# A minibinder against a DUF2513 protein, side chain by side chain

The starting design was an 86-residue helical minibinder that laid its second helix against a DUF2513 domain-containing protein from Cyclobacterium.

Target: MKRDLELIKKILLRMEEDTDPFKPKNTVFVENVEKHEFYYHLKLLWQGELIEAKVLNNNSGEYYYPTALTWEGHEFLGALKNDTAWAKLKKNVISKGTDVPFSVLKELLFSWIKVELM

Starting binder: MIEEALREIKYVMRLLERYRGEPNYKEIIYDLAFLRILIRAGGKRFDKKFLIKIVKKIIKEVEKYNPNMDPRIKRGLYRIIKILEQ

The predicted pose of the binder on its target:
Amino acid sequence: MKRDLELIKKILLRMEEDTDPFKPKNTVFVENVEKHEFYYHLKLLWQGELIEAKVLNNNSGEYYYPTALTWEGHEFLGALKNDTAWAKLKKNVISKGTDVPFSVLKELLFSWIKVELM
Amino acid sequence: MIEEALREIKYVMRLLERYRGEPNYKEIIYDLAFLRILIRAGGKRFDKKFLIKIVKKIIKEVEKYNPNMDPRIKRGLYRIIKILEQ
Repeated sequence: MKRDLELIKKILLRMEEDTDPFKPKNTVFVENVEKHEFYYHLKLLWQGELIEAKVLNNNSGEYYYPTALTWEGHEFLGALKNDTAWAKLKKNVISKGTDVPFSVLKELLFSWIKVELM
Repeated sequence: MIEEALREIKYVMRLLERYRGEPNYKEIIYDLAFLRILIRAGGKRFDKKFLIKIVKKIIKEVEKYNPNMDPRIKRGLYRIIKILEQ
């Protein structure tokens, strides 16, 4: 199953929204995503230390219940919100099918944001 | 080898600073920043051919630019290709 950076951005945005004191706490949910794809991306985010989650194992499989963004998760999401950096990420990584670690993605985003501010 | 490529990228970026006001300046710098990160942190995920393709894209961007652009910029980009081919 392939990592989908668009889905990752949506999940992180929903988790940030869920920490809003003016909104009721809800299960993190993204519409129009297959259940197995959604949990796969939660697993990737947890393994990448971008989220905290409760991990539940049962006969049907491994389930991740996200509880919070980590510090790194907040920083990564902050970089993803930059329109120029996001457009560059889509053009150079998503459109090319290039698979890079979250640490490299973070470096790319921060570097492009730095260029934007020049 | 990695350090040599990174030094050459820095040199090319410095030469480009005088063109900061030009329409394609930032696109060239974005692509150089991409190349720099891939060389430094990308590991084996990006082979020589892919990295060289990025440099060749930058050369085409430079060539679209004003024909009066400092020729040391393009020469530096070709040196990066040579370093990557080692």

Near the beginning of helix 2, the binder's Lys26 hydrogen-bonded to the target backbone and Glu27 formed a salt bridge with target Lys88. Binder Tyr30 and Phe34 flanked target Trp112, while Ile37 rested on target Leu108. Beyond the helix, binder Arg45 and Phe46 met a target loop running from Thr98 to Pro101.

All structures here were predicted, and every change in binding comes from a computer model's assessment of them, not from measurement. Each mutant was built on and compared with the template, the highest-ranking binder up to that point.

## The contact face of helix 2

Arg40→Lys was predicted to be beneficial. The binder's arginine had formed a salt bridge with target Glu107, whereas lysine found no lasting partner, so the contacts did not explain the gain. This mutant became the template.

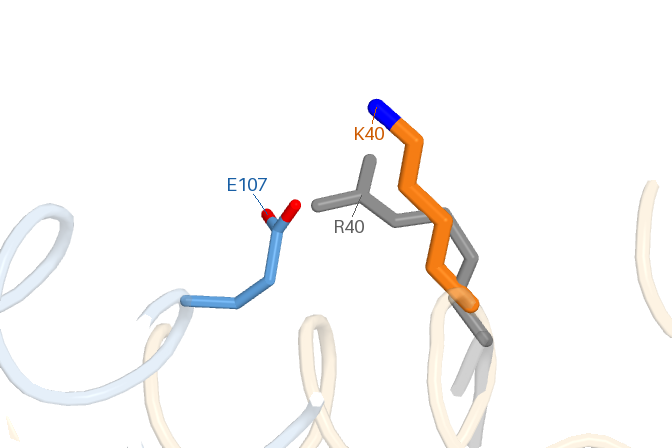
Arg40→Lys beside target Glu107, with the old side chain in gray, the new one in orange and target residues in blue. The close-ups each come from a single predicted structure, whose polar contacts are dashed; the text goes by what most predictions agree on, which may be fewer bonds.

Tyr30→Ser ranked far lower. The tyrosine had lain against target Thr84, Lys88, Trp112 and Val115, with a backbone hydrogen bond to Trp112. Serine still hydrogen-bonded to Trp112 but gave up the packing, suggesting that a polar link could not replace the broad ring.

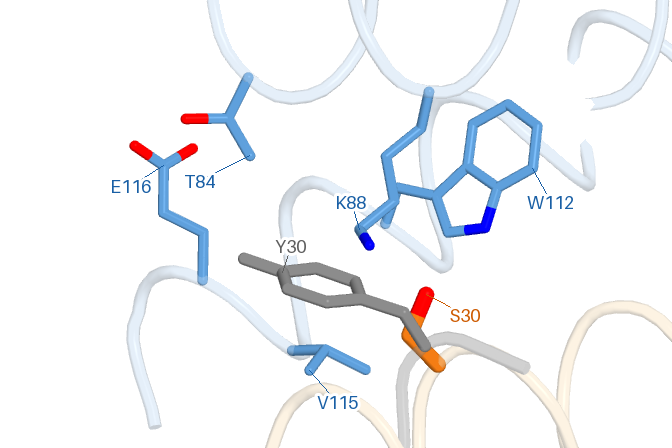
Tyr30→Ser among target Thr84, Lys88, Trp112, Val115 and Glu116.

Phe34→Leu came out behind in the prediction. Leucine reached the same target residues, Asn92, Leu108 and Trp112, but perhaps covered them less well than a flat ring. Contacts also shifted elsewhere, with binder Tyr30 losing target Thr84 and binder Phe50 gaining target Lys96.

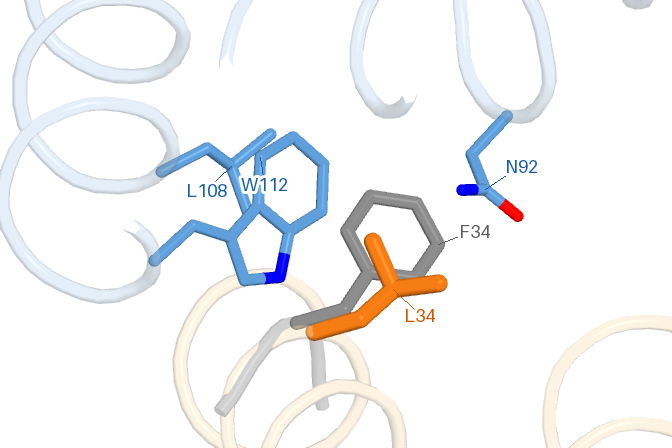
Phe34→Leu facing target Asn92, Leu108 and Trp112.

## Around the beginning of helix 2

Glu27→Gln was a much poorer predicted binder. In the template, the glutamate formed salt bridges with target Lys88 and Lys91. Glutamine is similar in size but neutral, and the model could no longer place the binder reliably, which pointed to the charge as important.

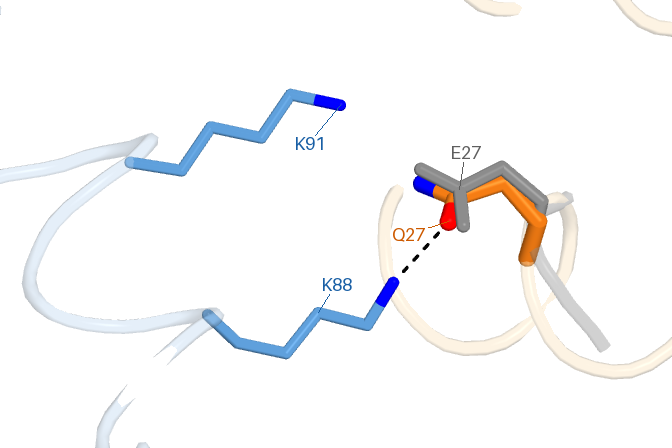
Glu27→Gln near target Lys88 and Lys91.

Glu27→Arg also ranked far lower, and its docking was uncertain. In the template's arrangement, arginine would bring a positive charge to the two target lysines, plausibly turning attraction into repulsion.

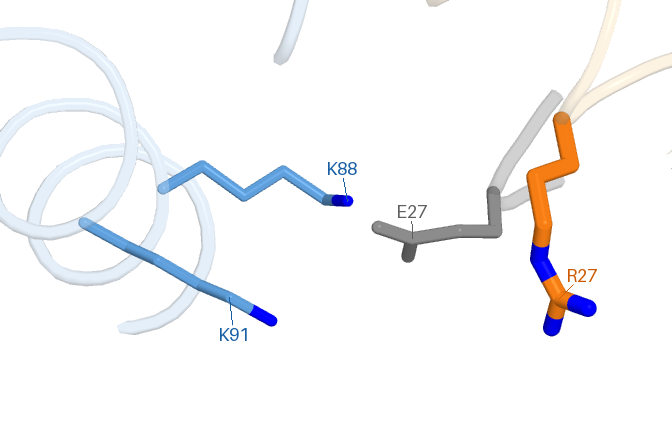
Glu27→Arg near target Lys88 and Lys91.

Pro23→Lys + Tyr25→Phe + Tyr30→His was predicted to be strongly deleterious. On the binder, Pro23 had made no persistent contact and Tyr25 had only grazed target Met118. That left the smaller, more polar histidine as the likeliest cause, but no dependable complex emerged and the substitutions could not be separated.

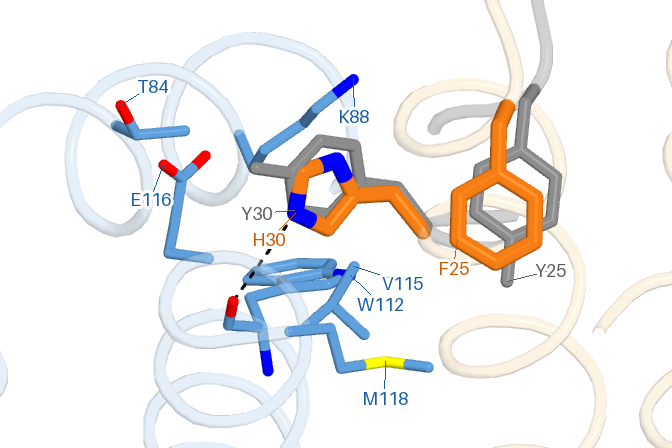
Tyr30→His and Tyr25→Phe with target residues including Trp112, Val115 and Met118.

Glu27→Ala + Ala33→Ser + Arg45→Lys fell far behind in the prediction, with no trustworthy binding geometry. Binder Ala33 had brushed target Ser111, Trp112 and Val115, and binder Arg45 had leaned on target Pro101. Losing the acid at position 27 could have been enough, judging by the single mutants, though the other substitutions may have contributed.

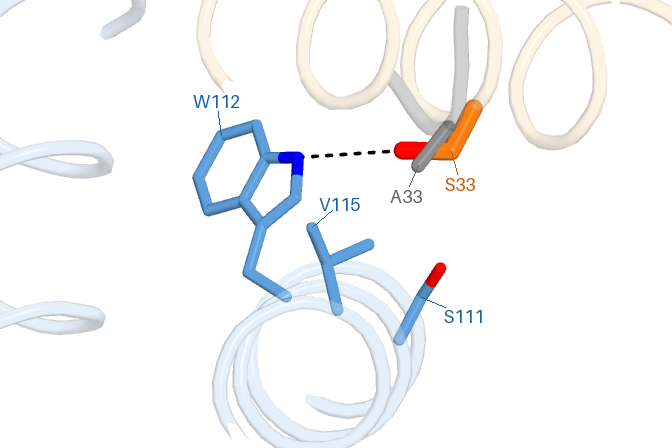
Ala33→Ser beside target Ser111, Trp112 and Val115.

With Lys26→Ala, the design ranked much lower and its placement became doubtful. The lysine had hydrogen-bonded to the backbone of target Glu116 and Met118, at the target's C-terminal end. Alanine has neither the reach nor a side-chain donor, so this probably removed an anchor.

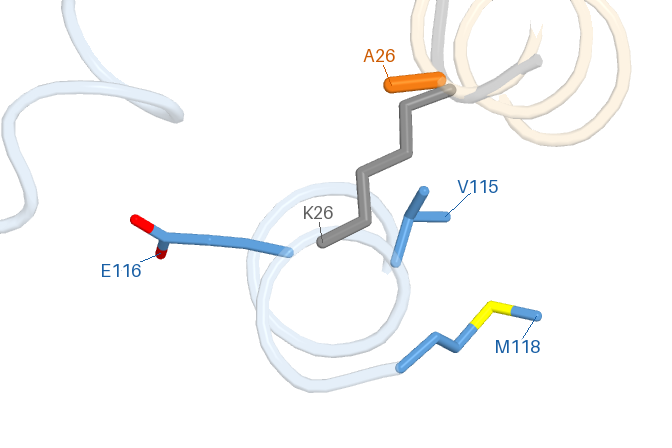
Lys26→Ala, laid onto the earlier design's pose, near target Val115, Glu116 and Met118.

## The middle of the interface and outlying positions

Tyr30→Ile + Ala33→Thr + Lys57→Asp made a far poorer predicted binder, which the model could not dock convincingly. Lys57, on binder helix 3, had sat near the like-charged target Lys91, so an acid there was chemically reasonable. Any benefit may have been swamped by losing the tyrosine ring or crowding position 33.

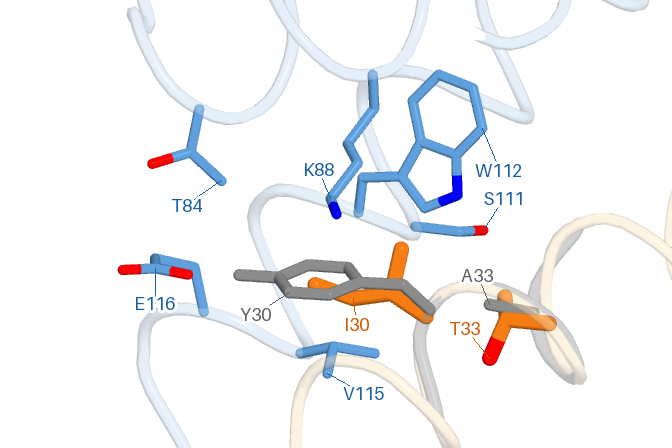
Tyr30→Ile and Ala33→Thr facing target residues including Lys88, Ser111, Trp112 and Val115.

Ile37→Lys was predicted to be highly deleterious. Isoleucine had nestled against target Glu107, Leu108 and Ser111. Although lysine might in principle pair with Glu107, no credible arrangement was found, perhaps because a long, charged side chain suited the nonpolar surface of Leu108 poorly.

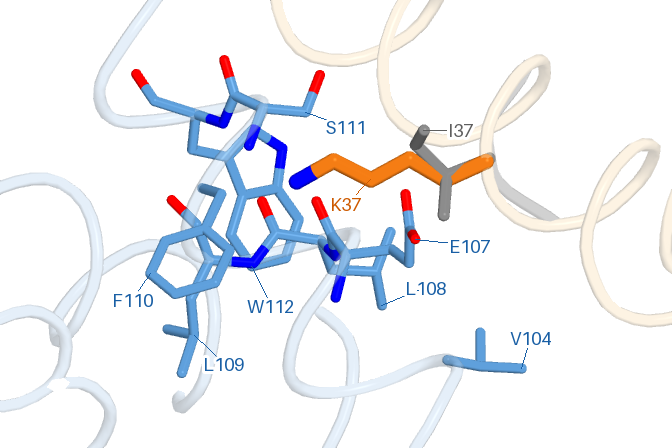
Ile37→Lys, laid onto the earlier design's pose, among target residues including Glu107, Leu108 and Ser111.

Met69→Val was neutral in the prediction. Neither side chain at this binder loop position engaged the target consistently, and the template stayed as it was.

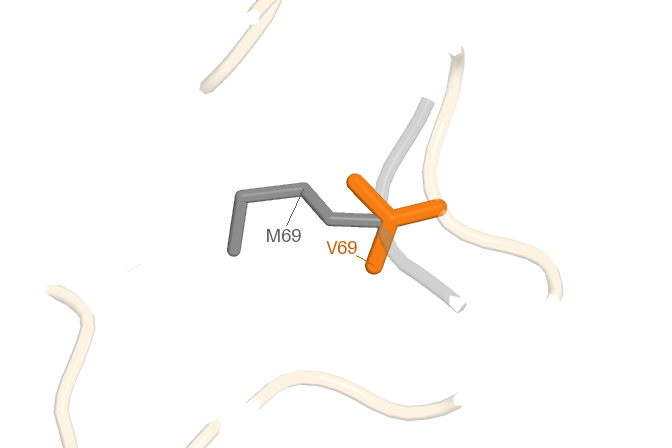
Met69→Val, with no target residue close enough to be drawn.

Met13→Gln + Tyr30→Ser + Ile37→Val ranked far lower and yielded no reliable complex. Met13, on binder helix 1, had lacked a regular target partner, while valine trimmed the side chain facing target Leu108. Because Tyr30→Ser had already done badly alone, the result said little about the other two.

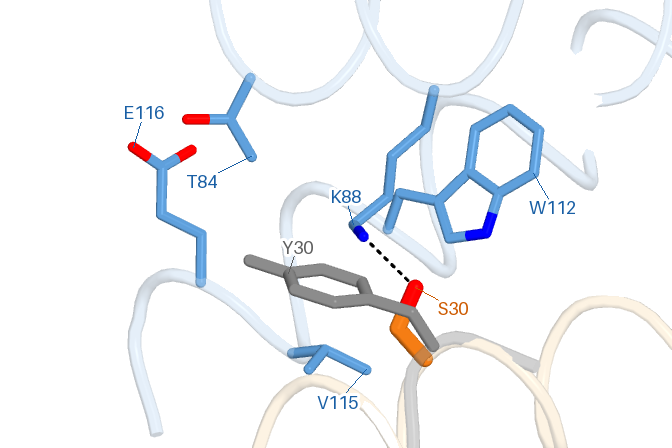
Tyr30→Ser with target Thr84, Lys88, Trp112, Val115 and Glu116.

Phe34→Gly was a poorer predicted binder. Glycine lost target Asn92 and only skimmed target Leu108 and Trp112. Meanwhile binder Leu38 met target Leu108, binder Phe50 met target Lys96, and binder Lys57 hydrogen-bonded to target Asn92. These new contacts may explain why removing a whole ring was not more costly.

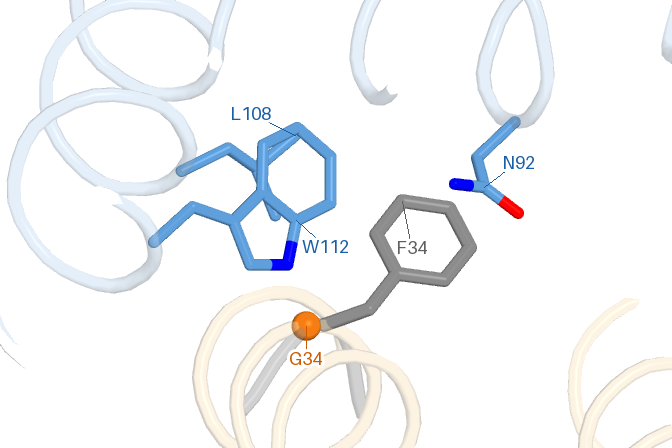
Phe34→Gly opposite target Asn92, Leu108 and Trp112.

## Helix 2 and the loop beyond it

Gly42→Lys left the ranking essentially unchanged. This binder loop glycine had made only glancing contact with target Val104, and lysine formed no stable interaction. The substitution was not kept.

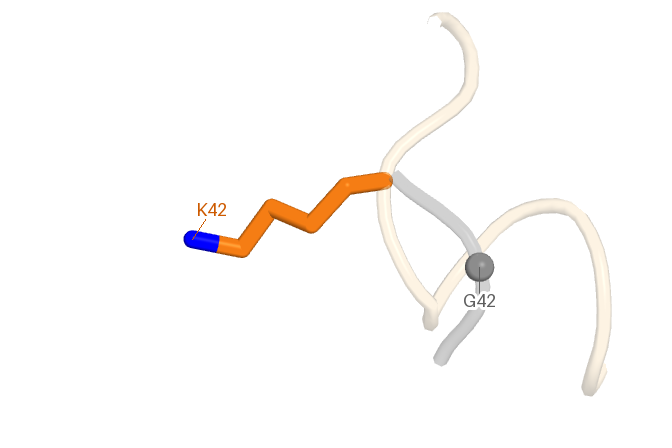
Gly42→Lys, with the old binder laid onto the new pose and no target residue close enough to be drawn.

Phe34→His + Phe46→His + Phe50→Tyr came out far behind in the prediction, and the binder's position was unresolved. Binder Phe34 had covered target Leu108 and Trp112, while binder Phe46 and Phe50 had both touched target Thr98. Making all three rings more polar probably weakened their packing, but no single one could be blamed.

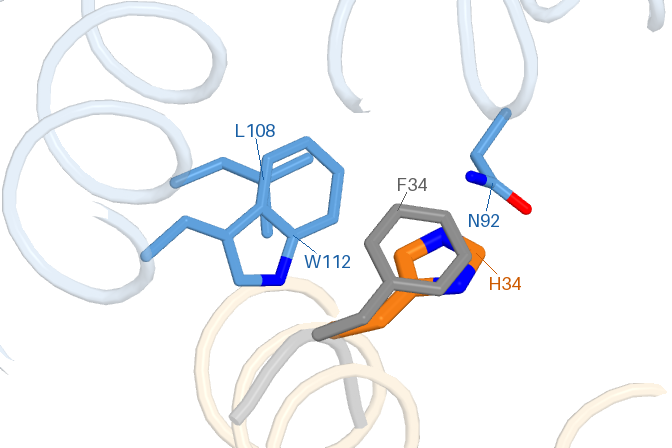
Phe34→His against target Asn92, Leu108 and Trp112.

Tyr25→Phe + Ile37→Val + Ile39→Leu ranked higher. Phenylalanine settled against target Met118, which tyrosine had scarcely reached. Valine kept target Glu107 and Leu108 but let go of Ser111, and binder position 39 stayed out of the interface. Closer nonpolar contact with the methionine was a plausible reason, although no substitution was tested alone. All three entered the template.

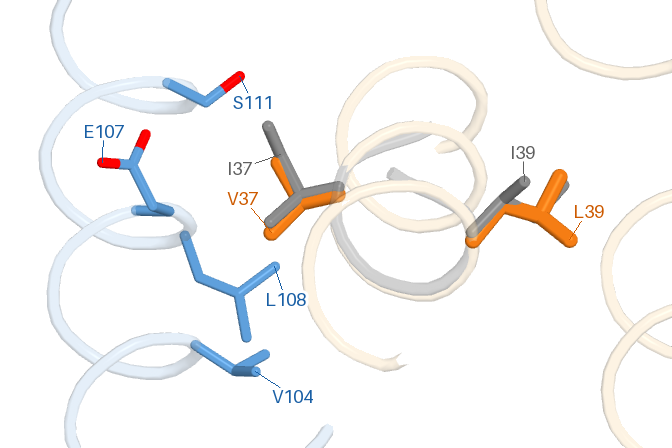
Ile37→Val and Ile39→Leu with target Val104, Glu107, Leu108 and Ser111.

Arg45→Tyr came out ahead in the prediction. Arginine had rested on target Pro101, and tyrosine extended that contact to target Val100. An aromatic face likely suited this nonpolar stretch of loop better than a flexible, charged chain. The substitution was carried forward.

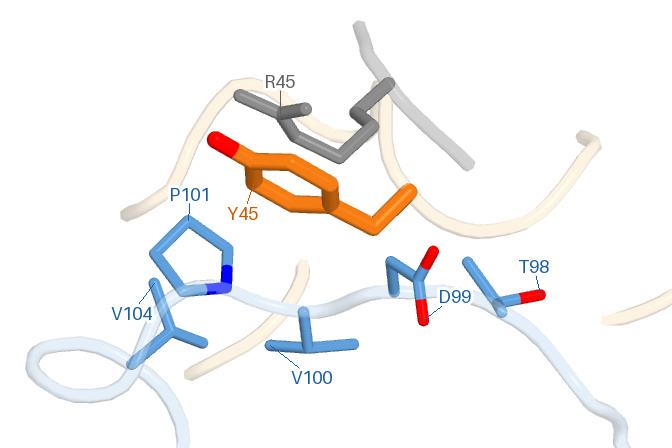
Arg45→Tyr, with the old binder laid onto the new pose, beside target residues including Val100, Pro101 and Val104.

Ile29→Val + Tyr30→Phe + Ala33→Asp was predicted to be strongly deleterious. Valine held target Val115 but lost target Met118. Phenylalanine kept target Lys88, Trp112 and Val115 but lost Thr84, Glu116 and the backbone hydrogen bond to Trp112. Aspartate gained a hydrogen bond to target Ser111, at the possible cost of burying a charge. The penalty could not be assigned to any one substitution.

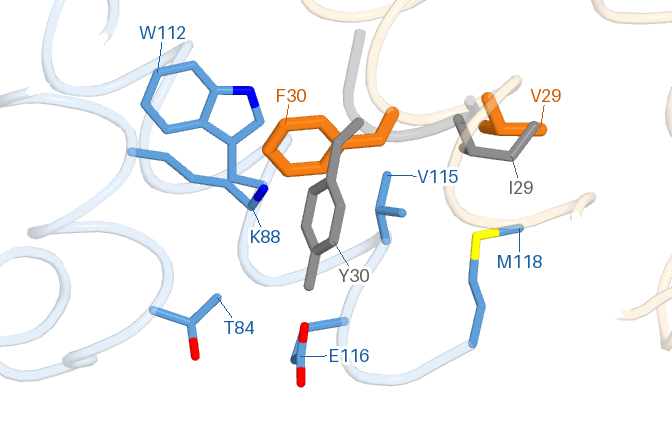
Tyr30→Phe and Ile29→Val with target residues including Thr84, Trp112, Val115 and Met118.

## The final complex

The best design overall carried Tyr25→Phe + Ile37→Val + Ile39→Leu + Arg40→Lys + Arg45→Tyr. It was a far better predicted binder than the starting design, and its interface was modelled with confidence.

Final binder: MIEEALREIKYVMRLLERYRGEPNFKEIIYDLAFLRVLLKAGGKYFDKKFLIKIVKKIIKEVEKYNPNMDPRIKRGLYRIIKILEQ

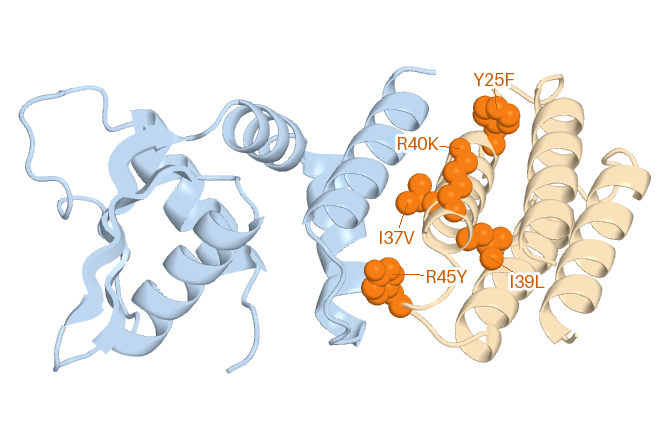
The final complex, with the target in pale blue, the binder in pale orange and side chains that differ from the start as orange spheres.

## What this target wants from a binder

The predictions favor an interface carried by helix 2, with two polar anchors: a lysine at binder position 26 reaching the backbone of target Glu116 and Met118, and an acid at 27 facing target Lys88. Around target Trp112, they favor tyrosine at binder position 30 and phenylalanine at 34, with a branched nonpolar residue at 37 against target Leu108.

At the edges, they favor nonpolar coverage. Tyrosine at binder position 45 suited target Val100 and Pro101. Phenylalanine at 25 may help against target Met118, though that evidence came from a combination. A salt bridge from binder position 40 to target Glu107 appeared dispensable, and the substitutions tried at 42 and 69 made little difference.

The predictions argue against shortening the binder's Lys26, neutralizing or reversing Glu27, shrinking the rings at 30 and 34, or putting lysine at 37. Polar replacements for binder Ala33 also merit caution, although they were only tried alongside other substitutions.